Interviewer: What surface of the target does this binder cover?

Designer: It covers several strands and nearby loops of a thioesterase domain-containing protein from an Alphaproteobacteria bacterium, a patch mixing positively charged and hydrophobic side chains. Nothing here is measured: the structures and outcomes all come from computational prediction.

Interviewer: The target sequence is: MSDSPEIPEGFAPIEKPSSFGQLLGPVYEREDDDGSFVRAIMVEEKHTNLGGVVHGGVLMSFVDVIMGTTSYRHAGRSGASIRIVSDFVAPARIGDWLEGRGEVVKATRSVVFARGLLTVEGRTILTATGNYKLRGEPRSDR

The starting design, a 75-residue minibinder, is: NPDGDGPRGELYPFELNGKEVEVFIPSDDAAALQAKRQQLEQALADPNLTEDERDFYENNLAMVEIAQAELAAAQ

Predicted starting complex, target first:
């Protein structure tokens, strides 16, 4: 009997997930050679409404994680989401491998403007944009 | 003009002097976006801006530039 997880090649669980990340998780990541990343979750019952469809709040939370990580990697410091706007394009269901990707659209010294994309097997599930206010003034010598 | 509507757009939260300020940014009107961009570029040319004001205008301008690019891509 084989019970090995069927995780796509190149993915591994993220290290040190936050408490919220543990609720969504396990969250997996693949980092590509160009420095971009893909994060993913295997959709389970805990992510769904009664009909086996992923709850919209889970999709919003996951894309926020995607864009927030994108912002952090760009800026080197954490940020708080100010605004997230999403379009729910198609449902995701139990057993789906839900992938998320982010992109920095523009950054200023205090805000990262990002977009996020959630897919299942190349089909778009959700698109989003978000603004991330970079936290904490860098330690400034004035 | 039976429509009677002004330009469509969204309110975006930005920070100015430690406070949240909502700023209307047009979304589907290229002339309105260009006018807003020009106003922000003129404001940023003021040598007397505080750092908080400069940050505020720069963040607004970034969002206007994003909106311009999105509208152009939609064709």
């Amino acid at each position: 009997m084989s019970d090995s997880p069927e995780i796509p090649e190149g993915f591994a669980p993220i290290e040190k997930p936050s408490s919220f990340g543990q609720l969504l998780g396990p969250v997996y990541e693949r980092e590509d050679d160009d420095g971009s990343f893909v994060r993913a979750i295997m959709v389970e019952e805990k992510h769904t409404n009664l009909g086996g469809v992923v709850h919209g709040g889970v999709l919003m939370s996951f894309v926020d994680v995607i864009m927030g990580t994108t912002s952090y990697r760009h800026a080197g410091r954490s940020g708080a989401s100010i605004r997230i706007v999403s379009d729910f394009v198609a449902p995701a269901r139990i057993g789906d491998w839900l992938e998320g990707r982010g992109e920095v659209v523009k950054a200023t010294r205090s805000v990262v403007f990002a977009r996020g994309l959630l897919t299942v097997e190349g089909r778009t599930i959700l698109t989003a944009t978000g603004n991330y206010k970079l936290r904490g003034e860098p330690r400034s010598d004035r | 003009n039976p429509d009677g509507d002004g330009p469509r757009g969204e309110l975006y939260p930005f920070e100015l002097n430690g406070k949240e300020v909502e700023v209307f940014i047009p979304s589907d009107d290229a002339a309105a976006l260009q006018a807003k961009r020009q106003q922000l570029e003129q404001a940023l040319a003021d040598p007397n801006l505080t750092e908080d004001e400069r940050d505020f205008y720069e963040n607004n301008l970034a969002m206007v530039e994003i909106a311009q690019a999105e509208l152009a891509a939609a064709q």

How do they meet?

Designer: The binder's first strand lies by the target's Ile82, Arg83 and Lys133. Its second helix crosses the target's Val105, Lys106, Val111, Phe113 and Arg115, and the loop from Thr108 to Ser110. Each trial makes replacements in the binder and is compared with the parent, the best design so far.

Interviewer: What does Glu20Thr do, on the second strand?

Designer: Predicted binding is stronger, and this becomes the parent. Neither side chain keeps a contact with the target. Elsewhere, the binder's Phe14 gains contact with the target's Phe113, while its Pro13 leaves Ile82 and its Asp55 loses a hydrogen bond to Ser110. Threonine suits strands, so the benefit may come through the binder's fold.

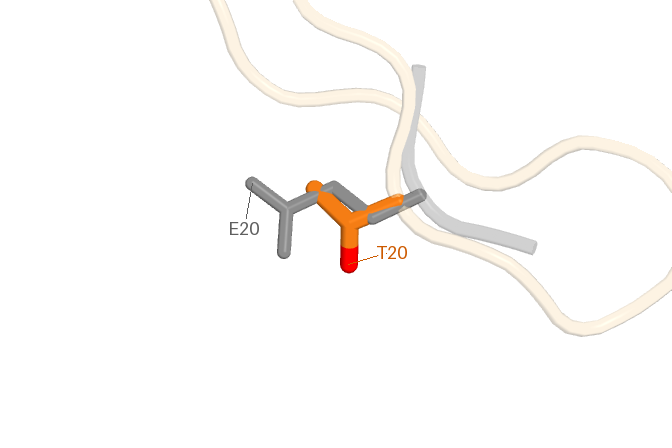
Glu20Thr, with no target residue near enough to draw; close-ups show old side chains in gray, new ones in orange and target residues in blue. Dashes in these pictures mark polar contacts in a single prediction; a bond that most other predictions lack is treated as absent in the text.

Interviewer: And Asn59Trp, on the second helix?

Designer: It is strongly disfavored by the calculation. Asn59 hydrogen-bonds to the target's Thr108 and Ser110 and rests against Val111. With tryptophan, the binder has no reliable placement. The large ring probably cannot fit this site or reproduce those bonds.

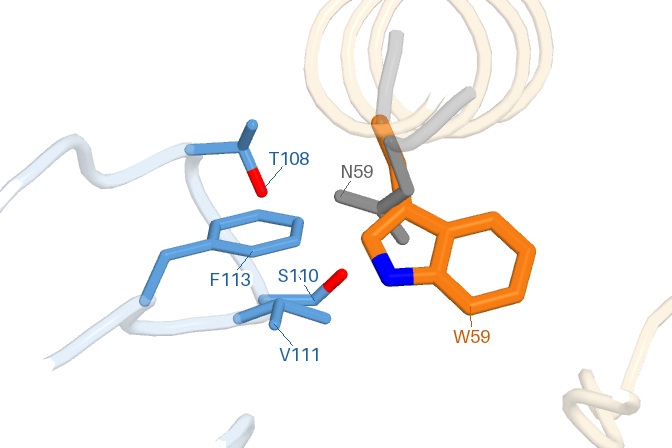
Asn59Trp with the target's Thr108, Ser110, Val111 and Phe113.

Interviewer: How about Tyr12Glu, on the first strand?

Designer: That is a much poorer predicted binder. The tyrosine lies against the target's Arg83, and without it the model cannot settle on a complex. Glutamate could in principle pair with arginine, but this position seems to need the ring's broad surface more than a charge.

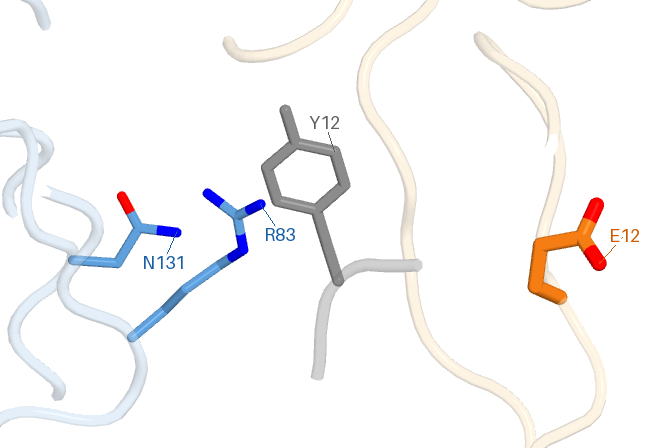
Tyr12Glu, laid onto the parent's pose, with the target's Arg83 and Asn131.

Interviewer: What about Glu15Pro/Glu58Asn, spanning the first strand and second helix?

Designer: Predicted binding is about the same, so the parent stays. Position 15 trades a salt bridge with the target's Lys133 for simple packing against it. Position 58 only grazes the target's loop either way, and the binder's Asp55 regains its hydrogen bond to Ser110. The salt bridge looks dispensable, though the changes could offset each other.

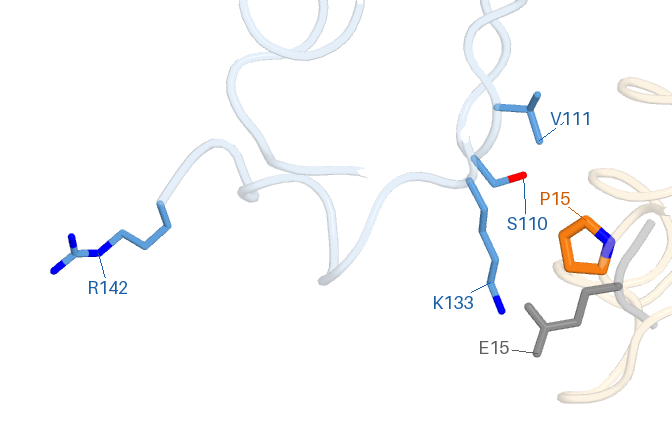
Glu15Pro with the target's Ser110, Val111, Lys133 and Arg142.

Interviewer: And Phe14Leu, also on the first strand?

Designer: Predicted binding is weaker. Phe14 touches the target's Phe113, whereas leucine makes no lasting contact, presumably lacking the reach. The binder's Pro13 and Asp55 recover their contacts with Ile82 and Ser110, but that apparently does not compensate.

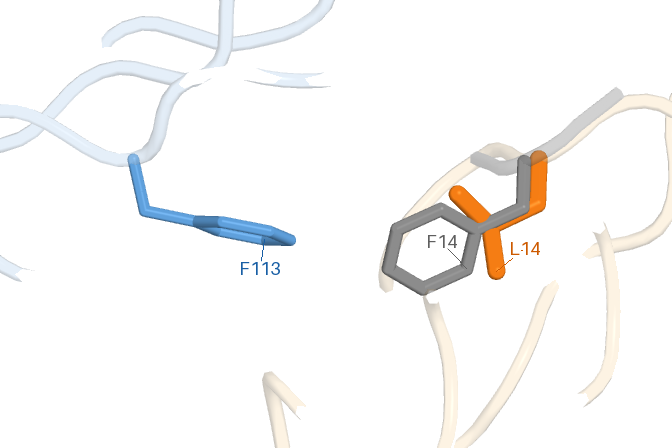
Phe14Leu with the target's Phe113.

Interviewer: What happens next door, with Pro13Phe?

Designer: The calculation disfavors it. Proline sits against the target's Arg83, and phenylalanine finds no stable partner. The binder's Phe14 also loses Phe113, and its Glu15 loses the salt bridge to Lys133. Proline restricts the backbone, so it may hold this whole stretch in position.

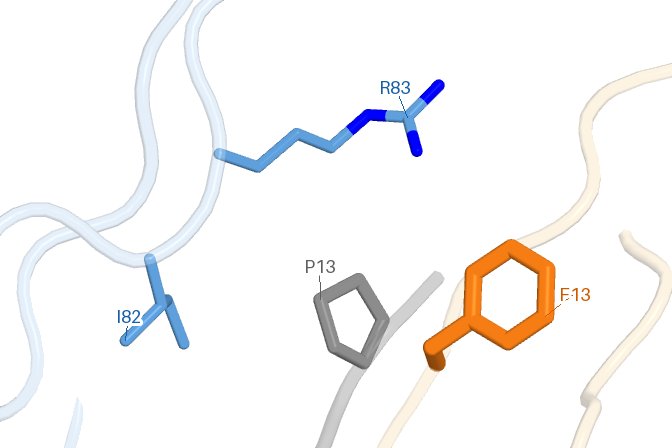
Pro13Phe with the target's Ile82 and Arg83.

Interviewer: How does Asp55Ser/Asn59Leu fare, on the second helix?

Designer: Predicted binding is far weaker, with no dependable pose. In the parent, Asp55 forms a salt bridge with the target's Arg109, and Asn59 hydrogen-bonds to Thr108 and Ser110. Serine has no charge and leucine no polar group, so both attachments probably go, but their shares of the loss cannot be separated.

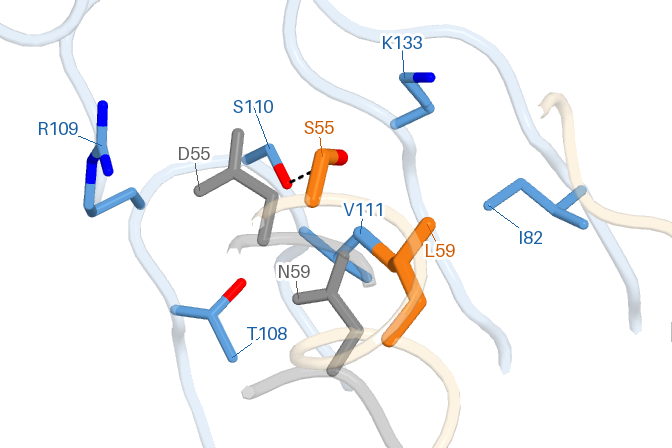
Asp55Ser/Asn59Leu with the target's Thr108, Arg109, Ser110 and Val111.

Interviewer: And Tyr12Leu?

Designer: It makes a poorer predicted binder, though the loss is smaller than with glutamate. Leucine still leans on the target's Arg83, but the binder's Phe14 loses Phe113. Hydrophobic bulk seems to do part of tyrosine's job, while the flat ring may seat the strand better.

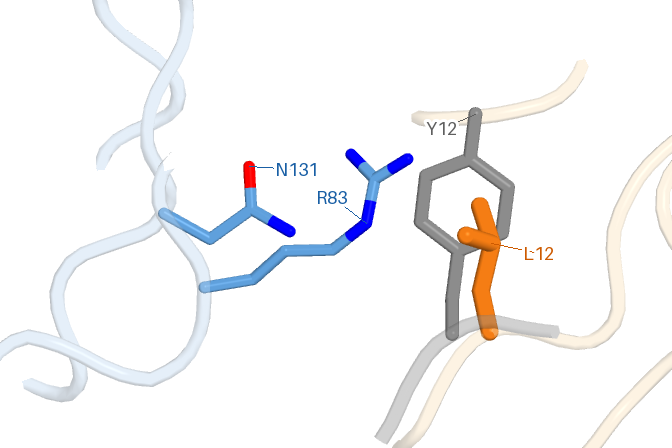
Tyr12Leu with the target's Arg83 and Asn131.

Interviewer: What does Ala62Ile do, on the second helix?

Designer: Predicted binding becomes much weaker. Ala62 nestles against the target's Lys106 and Phe113, and with isoleucine no convincing complex forms. There is probably little room beyond a methyl group.

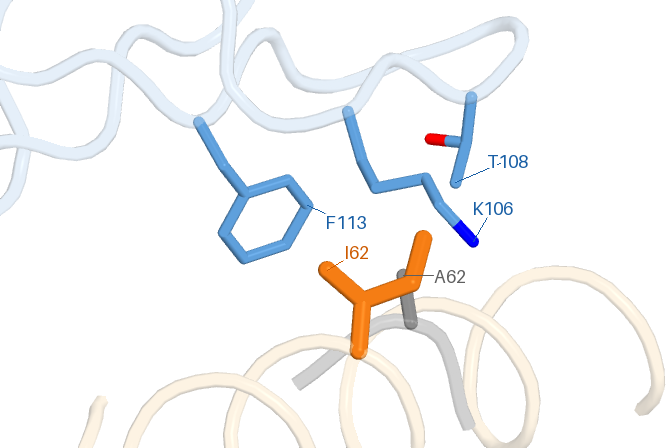
Ala62Ile with the target's Lys106, Thr108 and Phe113.

Interviewer: And Ala62Leu?

Designer: This too is heavily disfavored by the calculation, and the binder's position is again uncertain. Leucine suits helices better than isoleucine does, so their shared size is the likelier problem where the helix meets the target's Lys106 and Phe113.

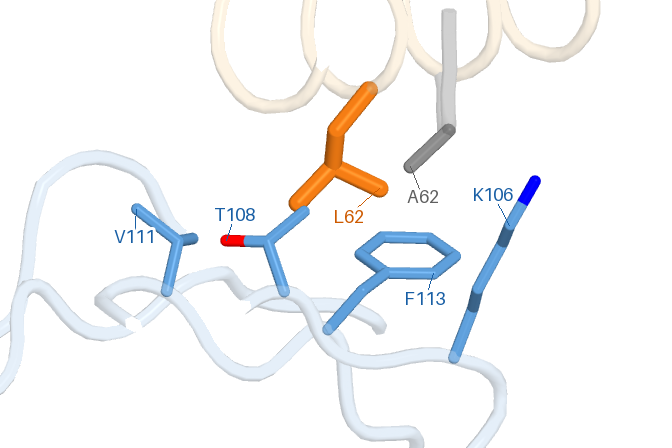
Ala62Leu with the target's Lys106, Thr108, Val111 and Phe113.

Interviewer: What about Glu51Trp/Glu65Ala, on the same helix?

Designer: Together they give weaker predicted binding. Tryptophan lies against the target's Arg109 and Pro138 in place of a salt bridge to Arg109. Alanine gives up Glu65's salt bridge to the target's Lys106 and hardly reaches it. The binder's Asp55 also loses its bridge to Arg109, while bonding to Ser110. Lost charge pairing is a plausible cause, but neither replacement can be singled out.

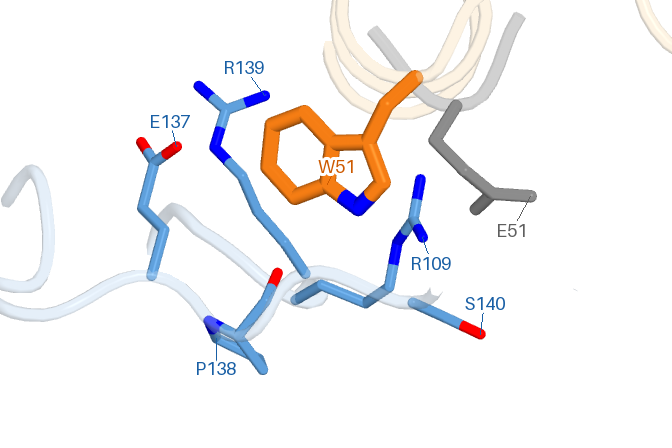
Glu51Trp with the target's Arg109 and Glu137 through Ser140.

Interviewer: And Glu10Pro/Leu11Ile, on the first strand?

Designer: The result is a far poorer predicted binder. Glu10's salt bridge to the target's Arg83 dwindles to a faint touch from proline. Position 11, previously just brushing Arg83, gains a backbone hydrogen bond to it, but the binder's Glu15 loses its bridge to Lys133. Proline may distort the strand as well as removing a charge, though the replacements are not separated.

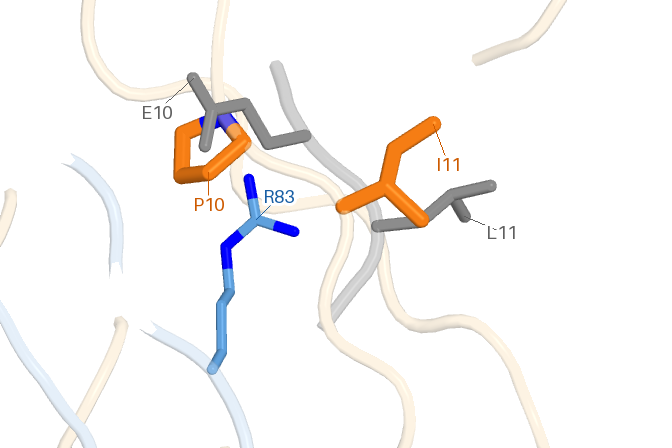
Glu10Pro/Leu11Ile with the target's Arg83.

Interviewer: What comes of Glu22Leu, on the second strand?

Designer: The calculation favors it, and it joins Thr20 in the new parent. Neither residue at position 22 holds a contact with the target, so the interface does not explain the gain. An effect on the binder's own fold is possible.

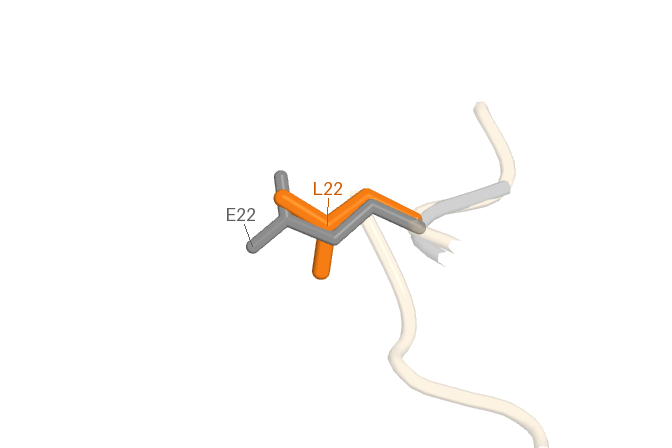
Glu22Leu, with no target residue near enough to draw.

Interviewer: How about Arg54Met/Asn59Asp, on the second helix?

Designer: Predicted binding is stronger, and both are carried forward. Arg54 puts a positive charge near the target's Arg109; methionine removes it and makes no persistent contact. Asp59 keeps the hydrogen bonds to the target's Thr108 and Ser110 and the contact with Val111. The binder's Glu15 and Asp55 gain packing against Lys133 and Ser110 respectively, while its Glu58 loses a salt bridge to Arg109. Both replacements make the binder more negative beside a positive loop, which may explain the gain, but neither earns the credit alone.

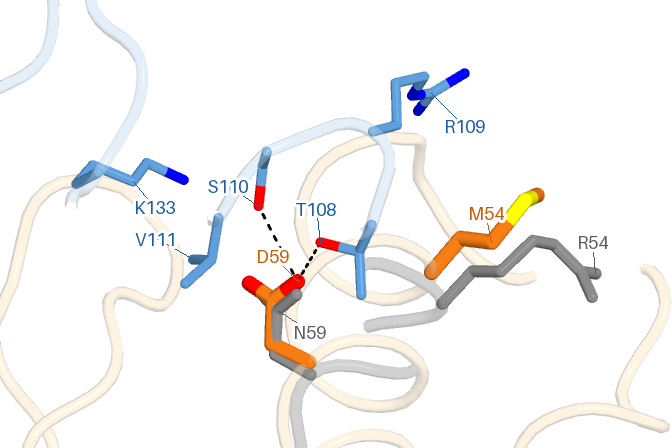
Arg54Met/Asn59Asp with the target's Thr108, Arg109, Ser110, Val111 and Lys133.

Interviewer: What does Asp55His do?

Designer: It leaves predicted binding far weaker. Histidine keeps the contact with the target's Ser110 but not the salt bridge to Arg109. The binder's Glu51 loses its bridge to that arginine too, although Glu58 gains one. A short acidic side chain at 55 seems important for holding Arg109.

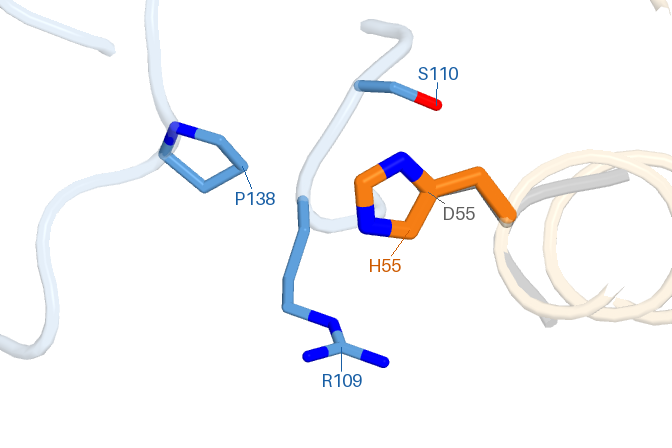
Asp55His with the target's Arg109, Ser110 and Pro138.

Interviewer: And Asp59Met?

Designer: This is a much poorer predicted binder, with no trustworthy pose. Methionine cannot replace aspartate's hydrogen bonds to the target's Thr108 and Ser110. Taken with the tryptophan and leucine variants, it suggests that this site needs a small polar group.

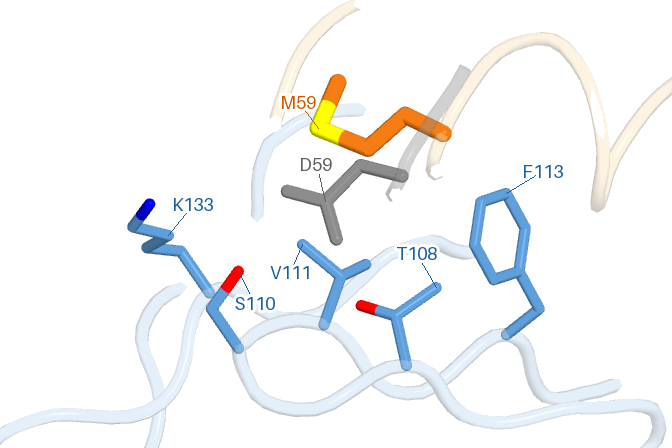
Asp59Met with the target's Thr108, Ser110, Val111, Phe113 and Lys133.

Interviewer: What happens with Glu10Phe?

Designer: It is disfavored by the calculation. The salt bridge to the target's Arg83 disappears, and the ring only skims that residue. Aromatic rings can stack on arginine, but apparently not usefully from this position.

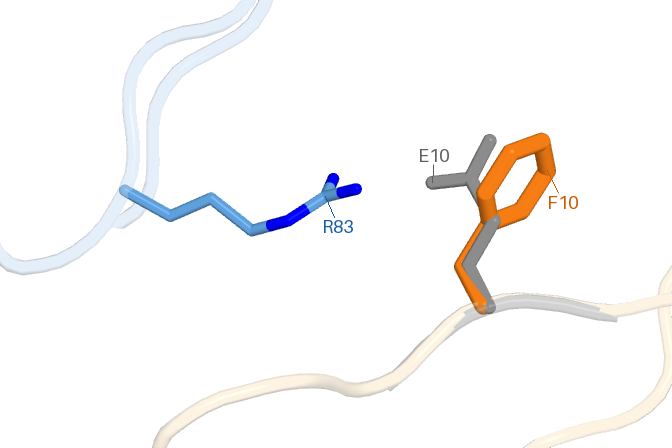
Glu10Phe with the target's Arg83.

Interviewer: And Glu51Gln?

Designer: Predicted binding is essentially unchanged, and the parent is kept. Glutamine loses the salt bridge to the target's Arg109 but still rests against it. The charge here seems optional, perhaps because the binder's Asp55 still pairs with that arginine.

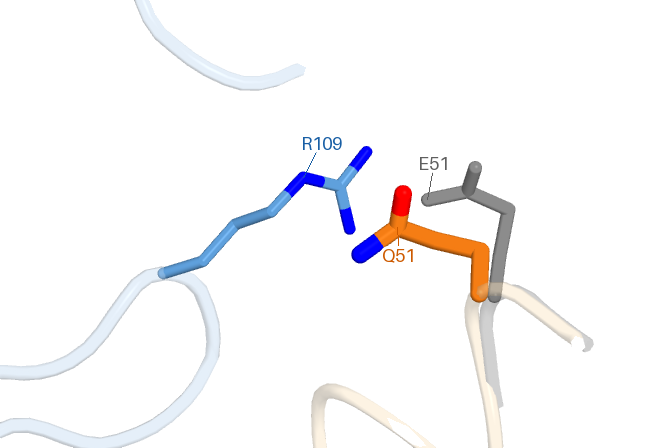
Glu51Gln with the target's Arg109.

Interviewer: What about Glu10Arg?

Designer: Predicted binding comes out weaker. A salt bridge with the target's Arg83 gives way to two positive charges close together. Every variant here loses that bridge and fares worse, which points to a preference for an acid.

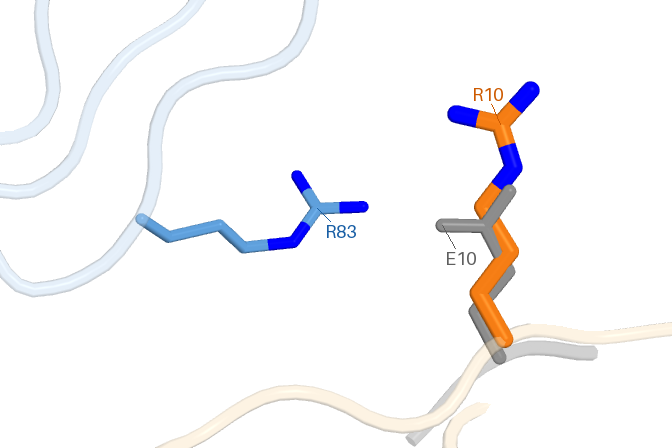
Glu10Arg with the target's Arg83.

Interviewer: Which design is best overall?

Designer: The one carrying Glu20Thr/Glu22Leu/Arg54Met/Asn59Asp. It is a far better predicted binder than the starting design, with a confidently modelled interface. Its sequence is: NPDGDGPRGELYPFELNGKTVLVFIPSDDAAALQAKRQQLEQALADPNLTEDEMDFYEDNLAMVEIAQAELAAAQ

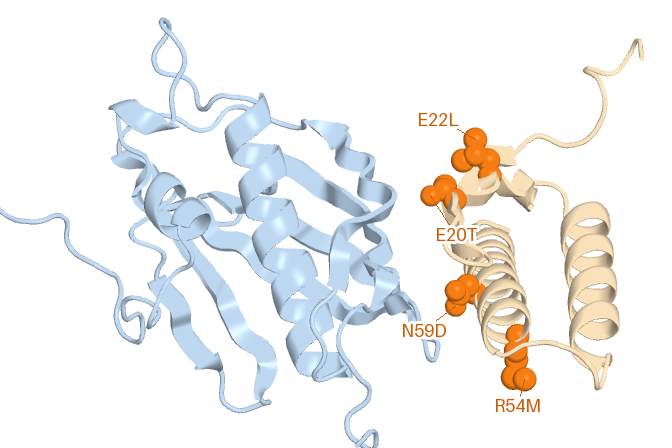
The final complex, with the target in pale blue, the binder in pale orange and side chains that differ from the start as orange spheres.

Interviewer: So what does this target want from a binder?

Designer: The predictions favor acidic and polar groups against the target's loop: aspartate at binder position 55 for Arg109, and a short hydrogen-bonding residue, aspartate or asparagine, at 59 for Thr108 and Ser110. Position 51 accepts glutamine as well as glutamate. Further along the helix, they favor a tiny alanine at 62 against the target's Lys106 and Phe113. The binder's Met63 and Ile66 add hydrophobic contact with Phe113, though neither is varied, and its Glu65 pairs with Lys106, though it is never replaced alone.

On the first strand, the predictions favor glutamate at 10, tyrosine at 12 and proline at 13 around the target's Arg83, with phenylalanine at 14 reaching Phe113. Away from the interface, they prefer threonine at 20 and leucine at 22 to glutamate. They argue against bulk at 62, large or nonpolar residues at 59, giving up the ring at 12 or 14, and losing the acid at 10 or 55. Positive charge beside the target's Arg83, and probably beside Arg109, is also best avoided.